Nanobody mutations at a mixed surface of translation initiation factor IF-3

A binder at this site has to cover hydrophobic side chains while accommodating the charges beside them, with acidic residues on one flank and mostly basic ones on the other. The target is translation initiation factor IF-3 from an uncultured Oscillibacter species, possibly a single domain of it, and the binder is a 125-residue nanobody. Every structure here is a prediction, and every change in binding comes from a computer model rating those predicted interfaces, with nothing measured.

Target sequence: MNYGKFRFEQSKREKEARKNQHVVEIKEIRMSPGIDIGDFNTKLKNAQKFIAEGNRVKVSVRFRGREMAHTDIGRTLLKRFAEQCAETAALDKDAKLEGRMMSIFLSPKTGK

Starting nanobody: QVQLQESGGGLVQAGGSLRLSCAASGRTSEIYEMGWFRQAPGKEREFVAAIIWDGGSTKYVDSVKGRFTISRDNSKNTVYLEMNSLKPEDTAVYYCGASFTLSSRLRSERAYFYWGQGTQVTVSS

Predicted complex (target, then binder):
Amino acid sequence: MNYGKFRFEQSKREKEARKNQHVVEIKEIRMSPGIDIGDFNTKLKNAQKFIAEGNRVKVSVRFRGREMAHTDIGRTLLKRFAEQCAETAALDKDAKLEGRMMSIFLSPKTGK
Amino acid sequence: QVQLQESGGGLVQAGGSLRLSCAASGRTSEIYEMGWFRQAPGKEREFVAAIIWDGGSTKYVDSVKGRFTISRDNSKNTVYLEMNSLKPEDTAVYYCGASFTLSSRLRSERAYFYWGQGTQVTVSS
Repeated sequence: MNYGKFRFEQSKREKEARKNQHVVEIKEIRMSPGIDIGDFNTKLKNAQKFIAEGNRVKVSVRFRGREMAHTDIGRTLLKRFAEQCAETAALDKDAKLEGRMMSIFLSPKTGK
Repeated sequence: QVQLQESGGGLVQAGGSLRLSCAASGRTSEIYEMGWFRQAPGKEREFVAAIIWDGGSTKYVDSVKGRFTISRDNSKNTVYLEMNSLKPEDTAVYYCGASFTLSSRLRSERAYFYWGQGTQVTVSS
């Protein structure tokens, strides 16, 4: 076996493996309870792009001041967001309020 | 999803009255805001009135204050627009919009996620 050719082929395979390696990141998308439809659709499109790239997405609603009296709006927003991603993403956990932030996690559906 | 259906439009003489209805169906427990917009031929859709589902706060465009009243029937998931002292300038297609968010910009179309098909109001001289 030609040793130089073997090392070259091994290095090439290592570069291709690193190039093809998916780094699973958690991308964050944040909303307010008062988000309008234009901004909602923009954030939804971004989430769908992140999911298509193989990333997990944390989708959050941040409440400020008197908005804390209406946390049900955040749950509805996140439910709608998850539903519109359901073809390509699975909801990992139901919406959970922690402090002033309500969040869900969406993970890509792969292999089918 | 939420479906909205307007009714109550028609032809009326100036000075007359009409009552528009907007019935919501589907996942109506998610509705937080509803509003009325109108669009005359060749013009952009403009805000008329809005009501927040919780608390009942209302807003109106200045040109209809004192003449139009927005109200709701919680038991029927229905919003009404009572239009009195109608003028030819009120002639338009009236649209009902709904949102599941608490927008600070109730006057903007972008606050509303669902729309009805519209009902024609024609005010003759």

Numbering is sequential along each chain and follows no antibody scheme. All mutations are in the nanobody, and each variant is compared with the parent sequence, the best design up to that point.

Q: What does E33R do in CDR1?

A: It underperforms in silico by a wide margin and is discarded. The nanobody's E33 has no consistent target contact, and the arginine variant cannot be placed reliably, so contacts do not explain the loss. The charge reversal may disturb the nanobody's own loops.

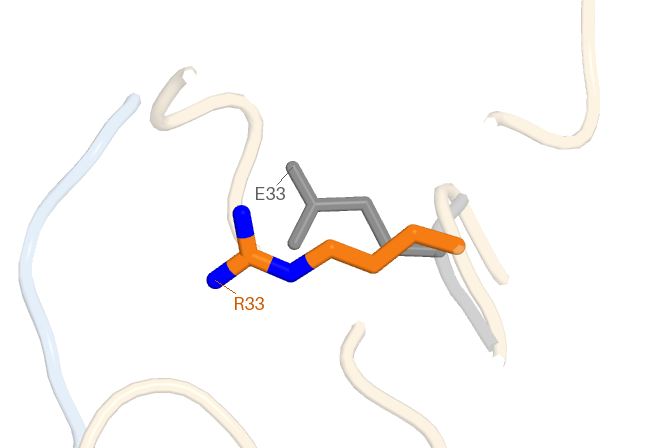
E33R overlaid on the parent's pose, with the old side chain gray and the new one orange; target residues, blue in these close-ups, are too distant to appear here. Here and below, any dashes link polar atoms that lie close in one sampled model; a bond that most other predictions lack is treated as absent in the text.

Q: How does S103D fare in CDR3?

A: This variant badly underperforms in silico and is dropped. Serine only grazes the target's G34, and aspartate leaves the binding pose uncertain. A larger, negative side chain may fit poorly against a target loop that already carries D36.

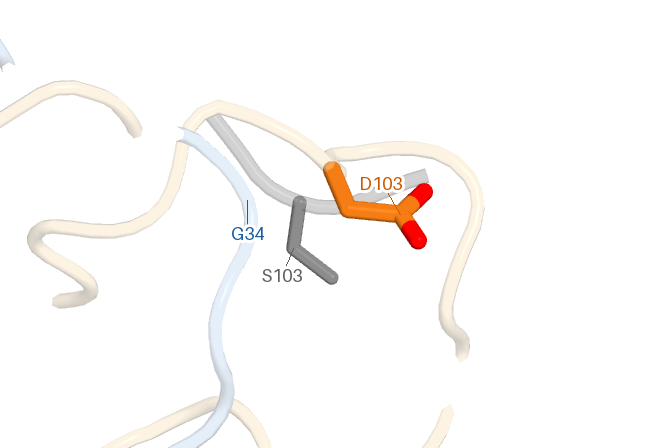
S103D overlaid on the parent's pose, beside target G34.

Q: What about E30L in CDR1?

A: Leucine underperforms in silico, so glutamate stays. E30 rests against the target's helical T76, while the variant has no dependable pose. With target K79 and R80 nearby, the missing negative charge is a plausible cause.

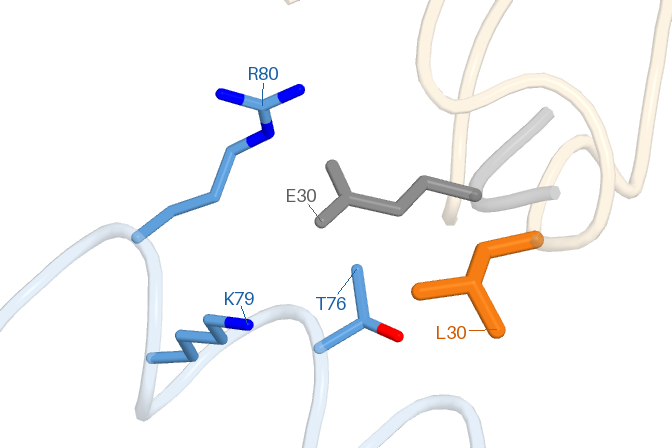
E30L with target T76, K79 and R80.

Q: What happens with Y114D in CDR3?

A: It outperforms the starting design in silico by a large margin and becomes the parent sequence. Tyrosine's hydrogen bond to the target's R80 gives way to a salt bridge. A carboxylate probably suits this basic stretch of helix better than a neutral ring, especially as the nanobody's own positive R27 lies near K79 and R80.

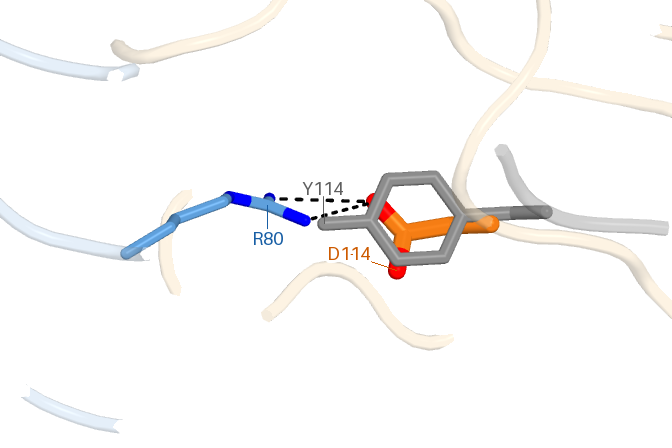
Y114D with target R80.

Q: How does Y32N in CDR1 compare?

A: In silico it underperforms severely and is set aside. Tyrosine lies against the target's I73, and with asparagine no convincing complex emerges. A short polar amide presumably cannot cover isoleucine as an aromatic ring does.

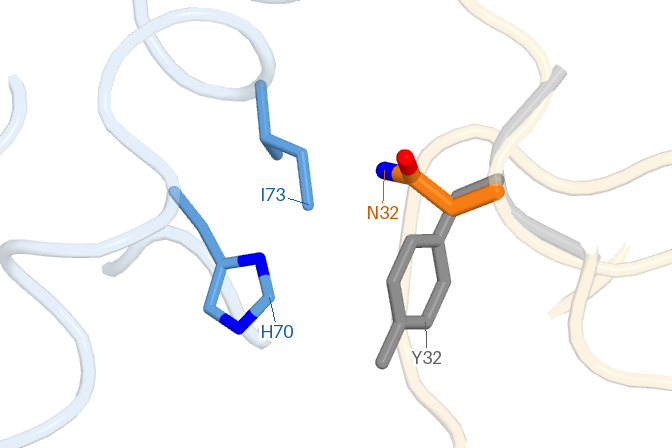
Y32N overlaid on the parent's pose, with target H70 and I73.

Q: What is the effect of Y112F in CDR3?

A: It performs on a par with the parent sequence in silico and is not adopted. Either ring just brushes the target's I37, so the hydroxyl seems dispensable. A salt bridge from the nanobody's E30 to target K79 appears without a net benefit.

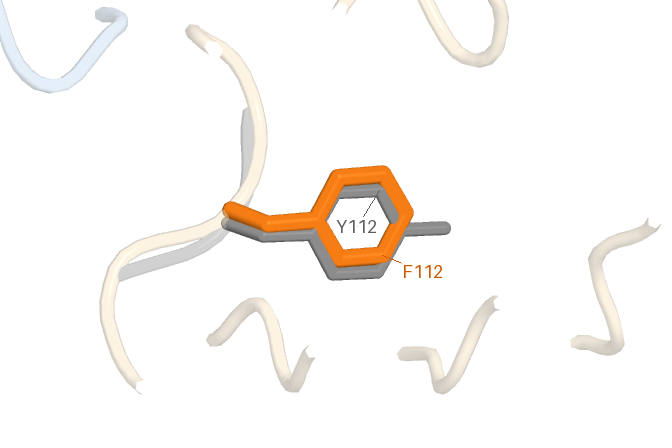
Y112F, with no target residue near enough to draw.

Q: And F100A, in the same loop?

A: Alanine underperforms heavily in silico, and phenylalanine remains. The ring lies across the target's T76, L77 and R80, whereas a methyl group hardly reaches I73 and T76. The nanobody's T101 also loses its hydrogen bond to the backbone of target I35. New packing by T101 and F113 apparently cannot replace a ring on this helix.

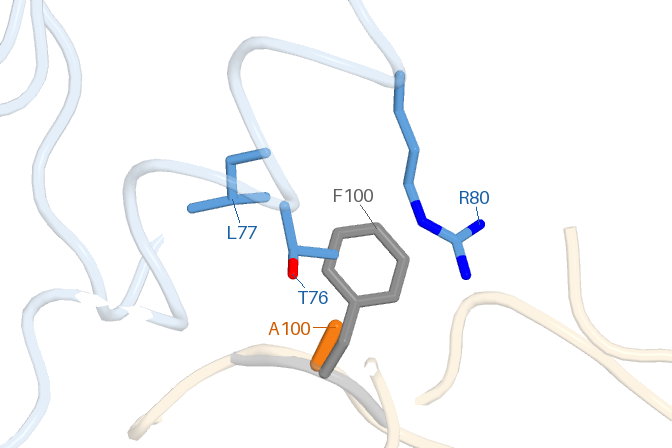
F100A with target T76, L77 and R80.

Q: What follows from D114N?

A: The variant underperforms in silico, so D114 stays. The salt bridge to target R80 disappears and asparagine makes no lasting contact, though the nanobody's E30 pairs with K79 and its T101 meets G34. Since the amide is nearly the size of aspartate, the comparison points to charge as the useful property.

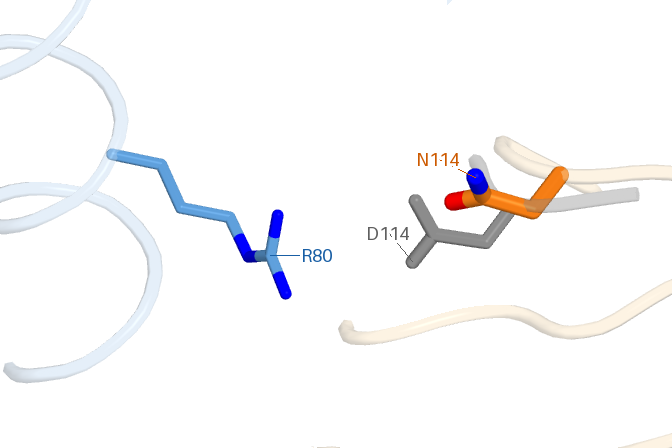
D114N with target R80.

Q: How does S103N do?

A: It underperforms in silico and is not kept. In this parent sequence serine nestles against the target's G34 and D36, while asparagine touches them only lightly. Aspartate also fared poorly here, which suggests limited room even for an uncharged replacement.

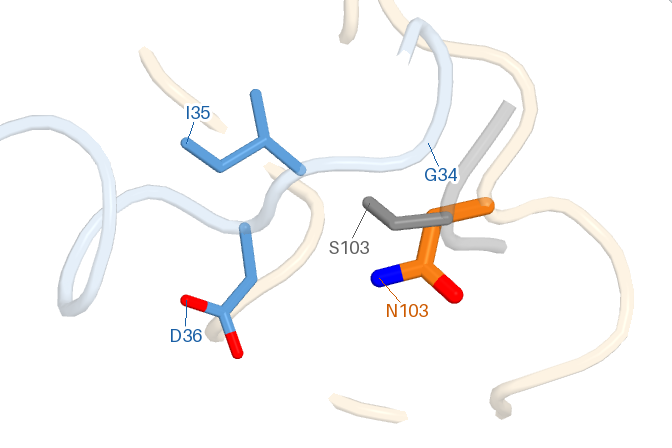
S103N with target G34, I35 and D36.

Q: What does F100Y bring?

A: Tyrosine outperforms phenylalanine in silico, and the parent sequence now carries Y114D+F100Y. The ring still covers the target's T76 and R80, loses its packing with L77 and adds a hydrogen bond to R80. The hydroxyl likely helps by giving arginine a polar partner while preserving the bulk that alanine lacked. The nanobody's E30 also pairs with K79, but that has occurred in variants that brought no gain.

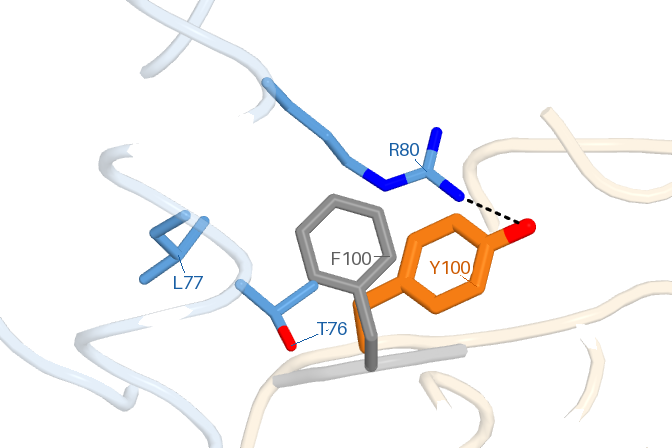
F100Y with target T76, L77 and R80.

Q: Where does S103G land?

A: It comes out about level in silico, and serine is retained. Serine now hydrogen-bonds to the backbone of target I35 and sits against D36; glycine only skims P33 and G34, while the nanobody's L102 gains contact with E67. Across the replacements tried here, smallness seems to matter more than serine's particular contacts.

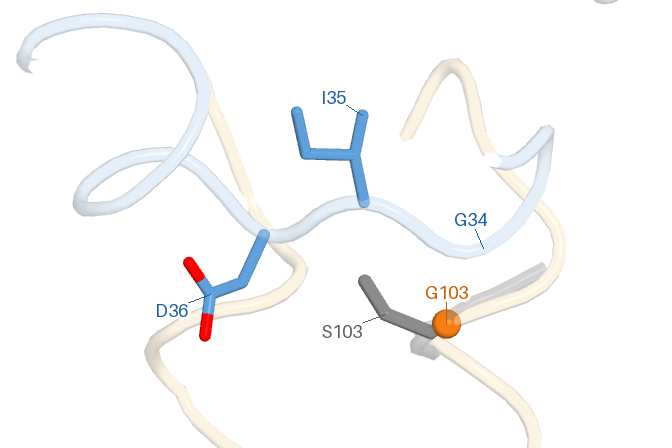
S103G with target G34, I35 and D36.

Q: What does Y32N do in this parent sequence?

A: Once more it underperforms sharply in silico and is rejected. The tyrosine that covers target I73 is gone, and the pose is again unreliable. The CDR3 gains do not appear to make this ring expendable.

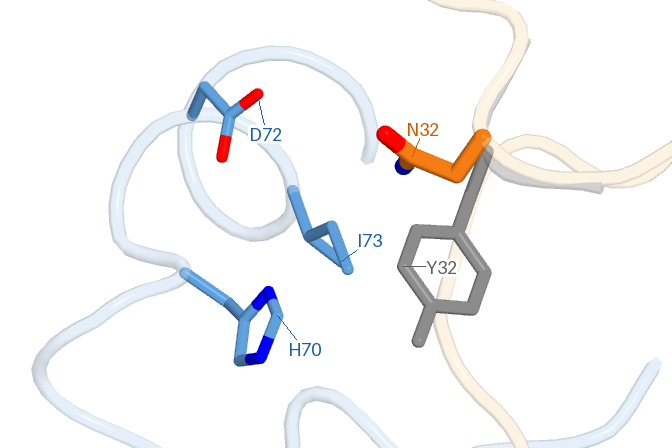
Y32N overlaid on the parent's pose, with target H70, D72 and I73.

Q: How about E30S?

A: Serine underperforms greatly in silico, leaving E30 in place. Glutamate now forms salt bridges with the target's K79 and R80, and serine keeps only the contact with T76. The nanobody's Y100 also loses its hydrogen bond to R80. As with leucine, removing the charge is the likely problem.

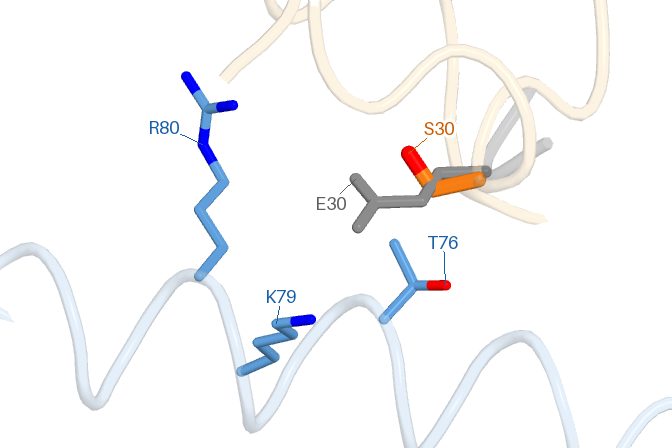
E30S with target T76, K79 and R80.

Q: What comes of L102E in CDR3?

A: The variant underperforms drastically in silico and goes no further. Leucine tucks against the target's P33, H70 and I73, and its backbone hydrogen-bonds to that of P33. Glutamate yields no trustworthy pose, plausibly because burying a charge in this largely nonpolar spot, near target E67, is costly.

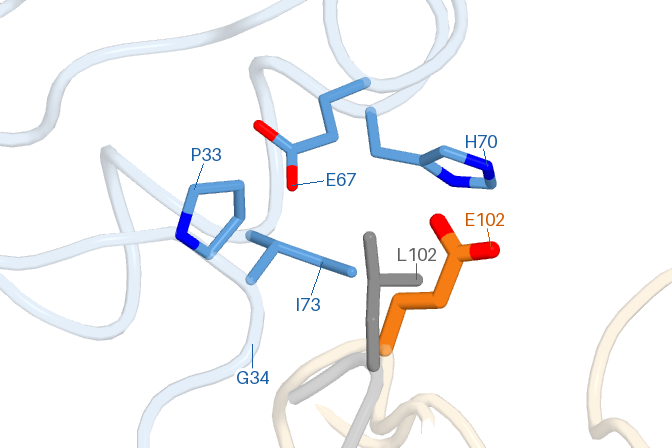
L102E overlaid on the parent's pose, with target P33, G34, E67, H70 and I73.

Q: How does Y112I compare?

A: Isoleucine underperforms in silico, so tyrosine stays. Both make only glancing contact with target I37, which leaves the loss unexplained. Elsewhere the nanobody's S103 slips off D36 and its L102 reaches E67. Since phenylalanine was tolerated, a ring here may help shape CDR3.

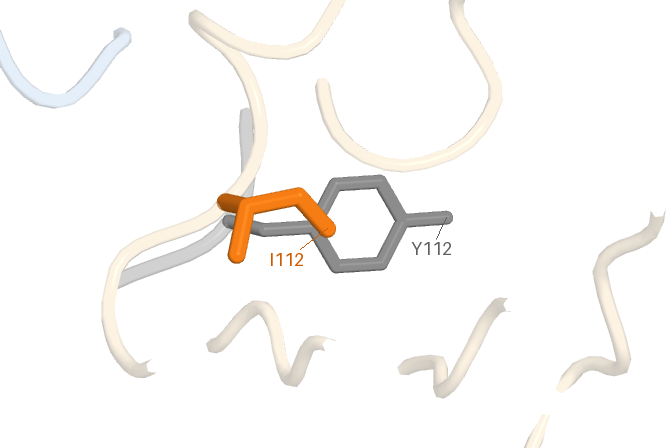
Y112I, with no target residue near enough to draw.

Q: What about L102N?

A: It too underperforms in silico, by a long way, and leucine is kept. The parent's contacts with target P33, H70 and I73 give way to an uncertain pose. Asparagine is neutral, so the loss of hydrophobic packing is the simplest explanation covering both it and glutamate.

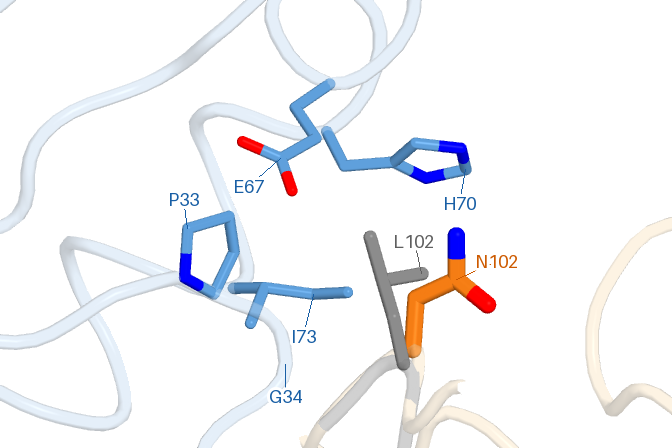
L102N overlaid on the parent's pose, with target P33, G34, E67, H70 and I73.

Q: What does F113W change in CDR3?

A: In silico it roughly ties with the parent sequence, which is retained. Tryptophan keeps phenylalanine's contacts with the target's D36, I37 and F40 and extends to L77. However, the hydrogen bonds from Y100 to target R80 and from S103 to the target's I35 backbone vanish, perhaps cancelling the extra coverage.

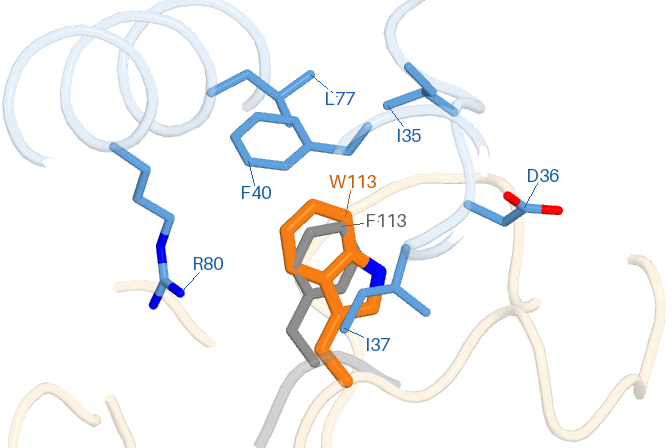
F113W with target I35, D36, I37, F40, L77 and R80.

Q: What happens with E30R?

A: Arginine strongly underperforms in silico and is not carried forward. It still meets the target's T76, but the salt bridges to K79 and R80 are lost, and the nanobody's Y100 lets go of R80. Hydrophobic, polar and positive replacements have each fallen short, suggesting that this position needs an acid.

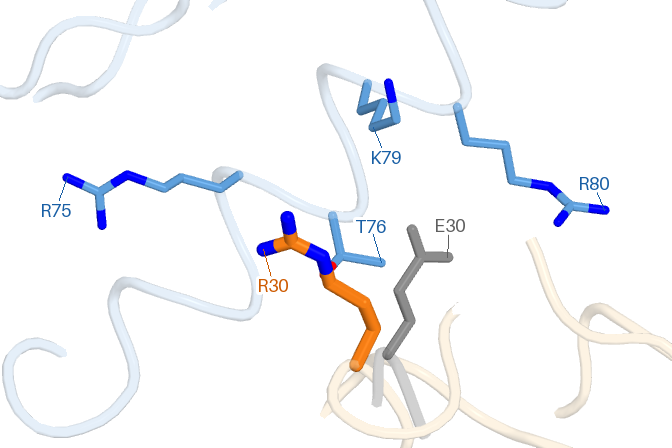
E30R with target R75, T76, K79 and R80.

Q: How does the reversion D114Y fare?

A: Restoring tyrosine makes the design underperform steeply in silico, so aspartate stays. D114 is only in slight contact with target R80 in this parent sequence, yet the variant has no reliable pose. That contact alone does not explain the drop; the negative charge may help at a distance, consistent with the asparagine result.

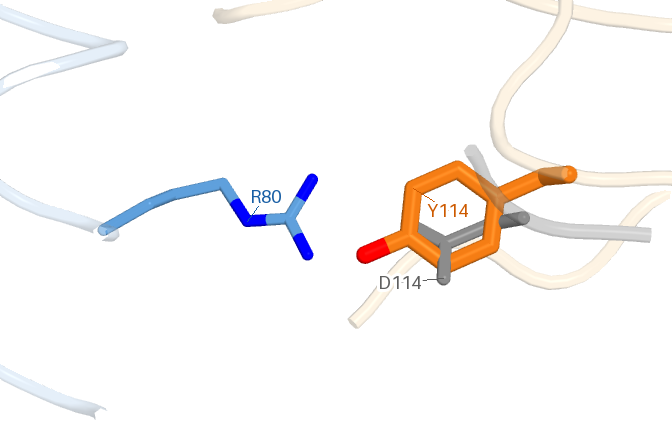
D114Y with target R80.

The best design overall carries Y114D+F100Y. It far outperforms the starting nanobody in silico, and its interface is predicted with moderate confidence.

Final nanobody: QVQLQESGGGLVQAGGSLRLSCAASGRTSEIYEMGWFRQAPGKEREFVAAIIWDGGSTKYVDSVKGRFTISRDNSKNTVYLEMNSLKPEDTAVYYCGASYTLSSRLRSERAYFDWGQGTQVTVSS

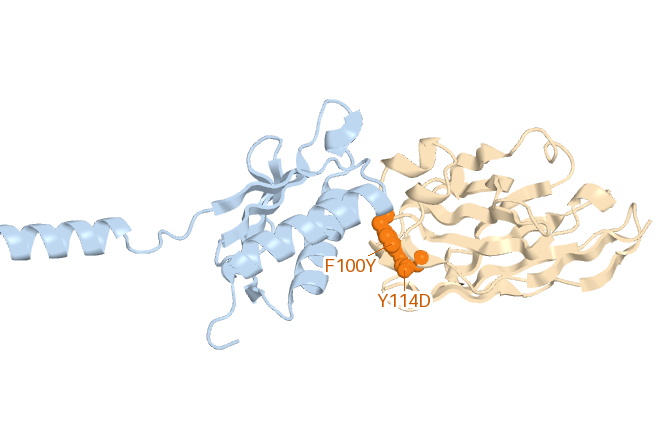
The final complex, with the target pale blue, the nanobody pale orange and the side chains that differ from the start as orange spheres.

For this target, the predictions favor acids at nanobody positions 30 and 114, toward the target's basic K79 and R80. Position 100 does best with a ring across T76 and R80, preferably tyrosine, which can also hydrogen-bond to the arginine. The nanobody's Y32 and L102 supply hydrophobic cover around target I73, and phenylalanine or tryptophan at 113 covers I37 and F40.

Along the target loop from P33 to D36, the models favor a small residue at nanobody position 103, serine or glycine. The nanobody's T101 hydrogen-bonds to the target's I35 backbone, its R110 pairs with D36 and D39, and its R27 pairs with E83 despite lying near like charges, though none of these positions was varied. The changes predicted to weaken binding are removing either acid, putting polar side chains at 32 or 102, shrinking 100 and enlarging 103. Arginine at 33 and isoleucine at 112 are also disfavored, even though those positions have little or no contact with the target.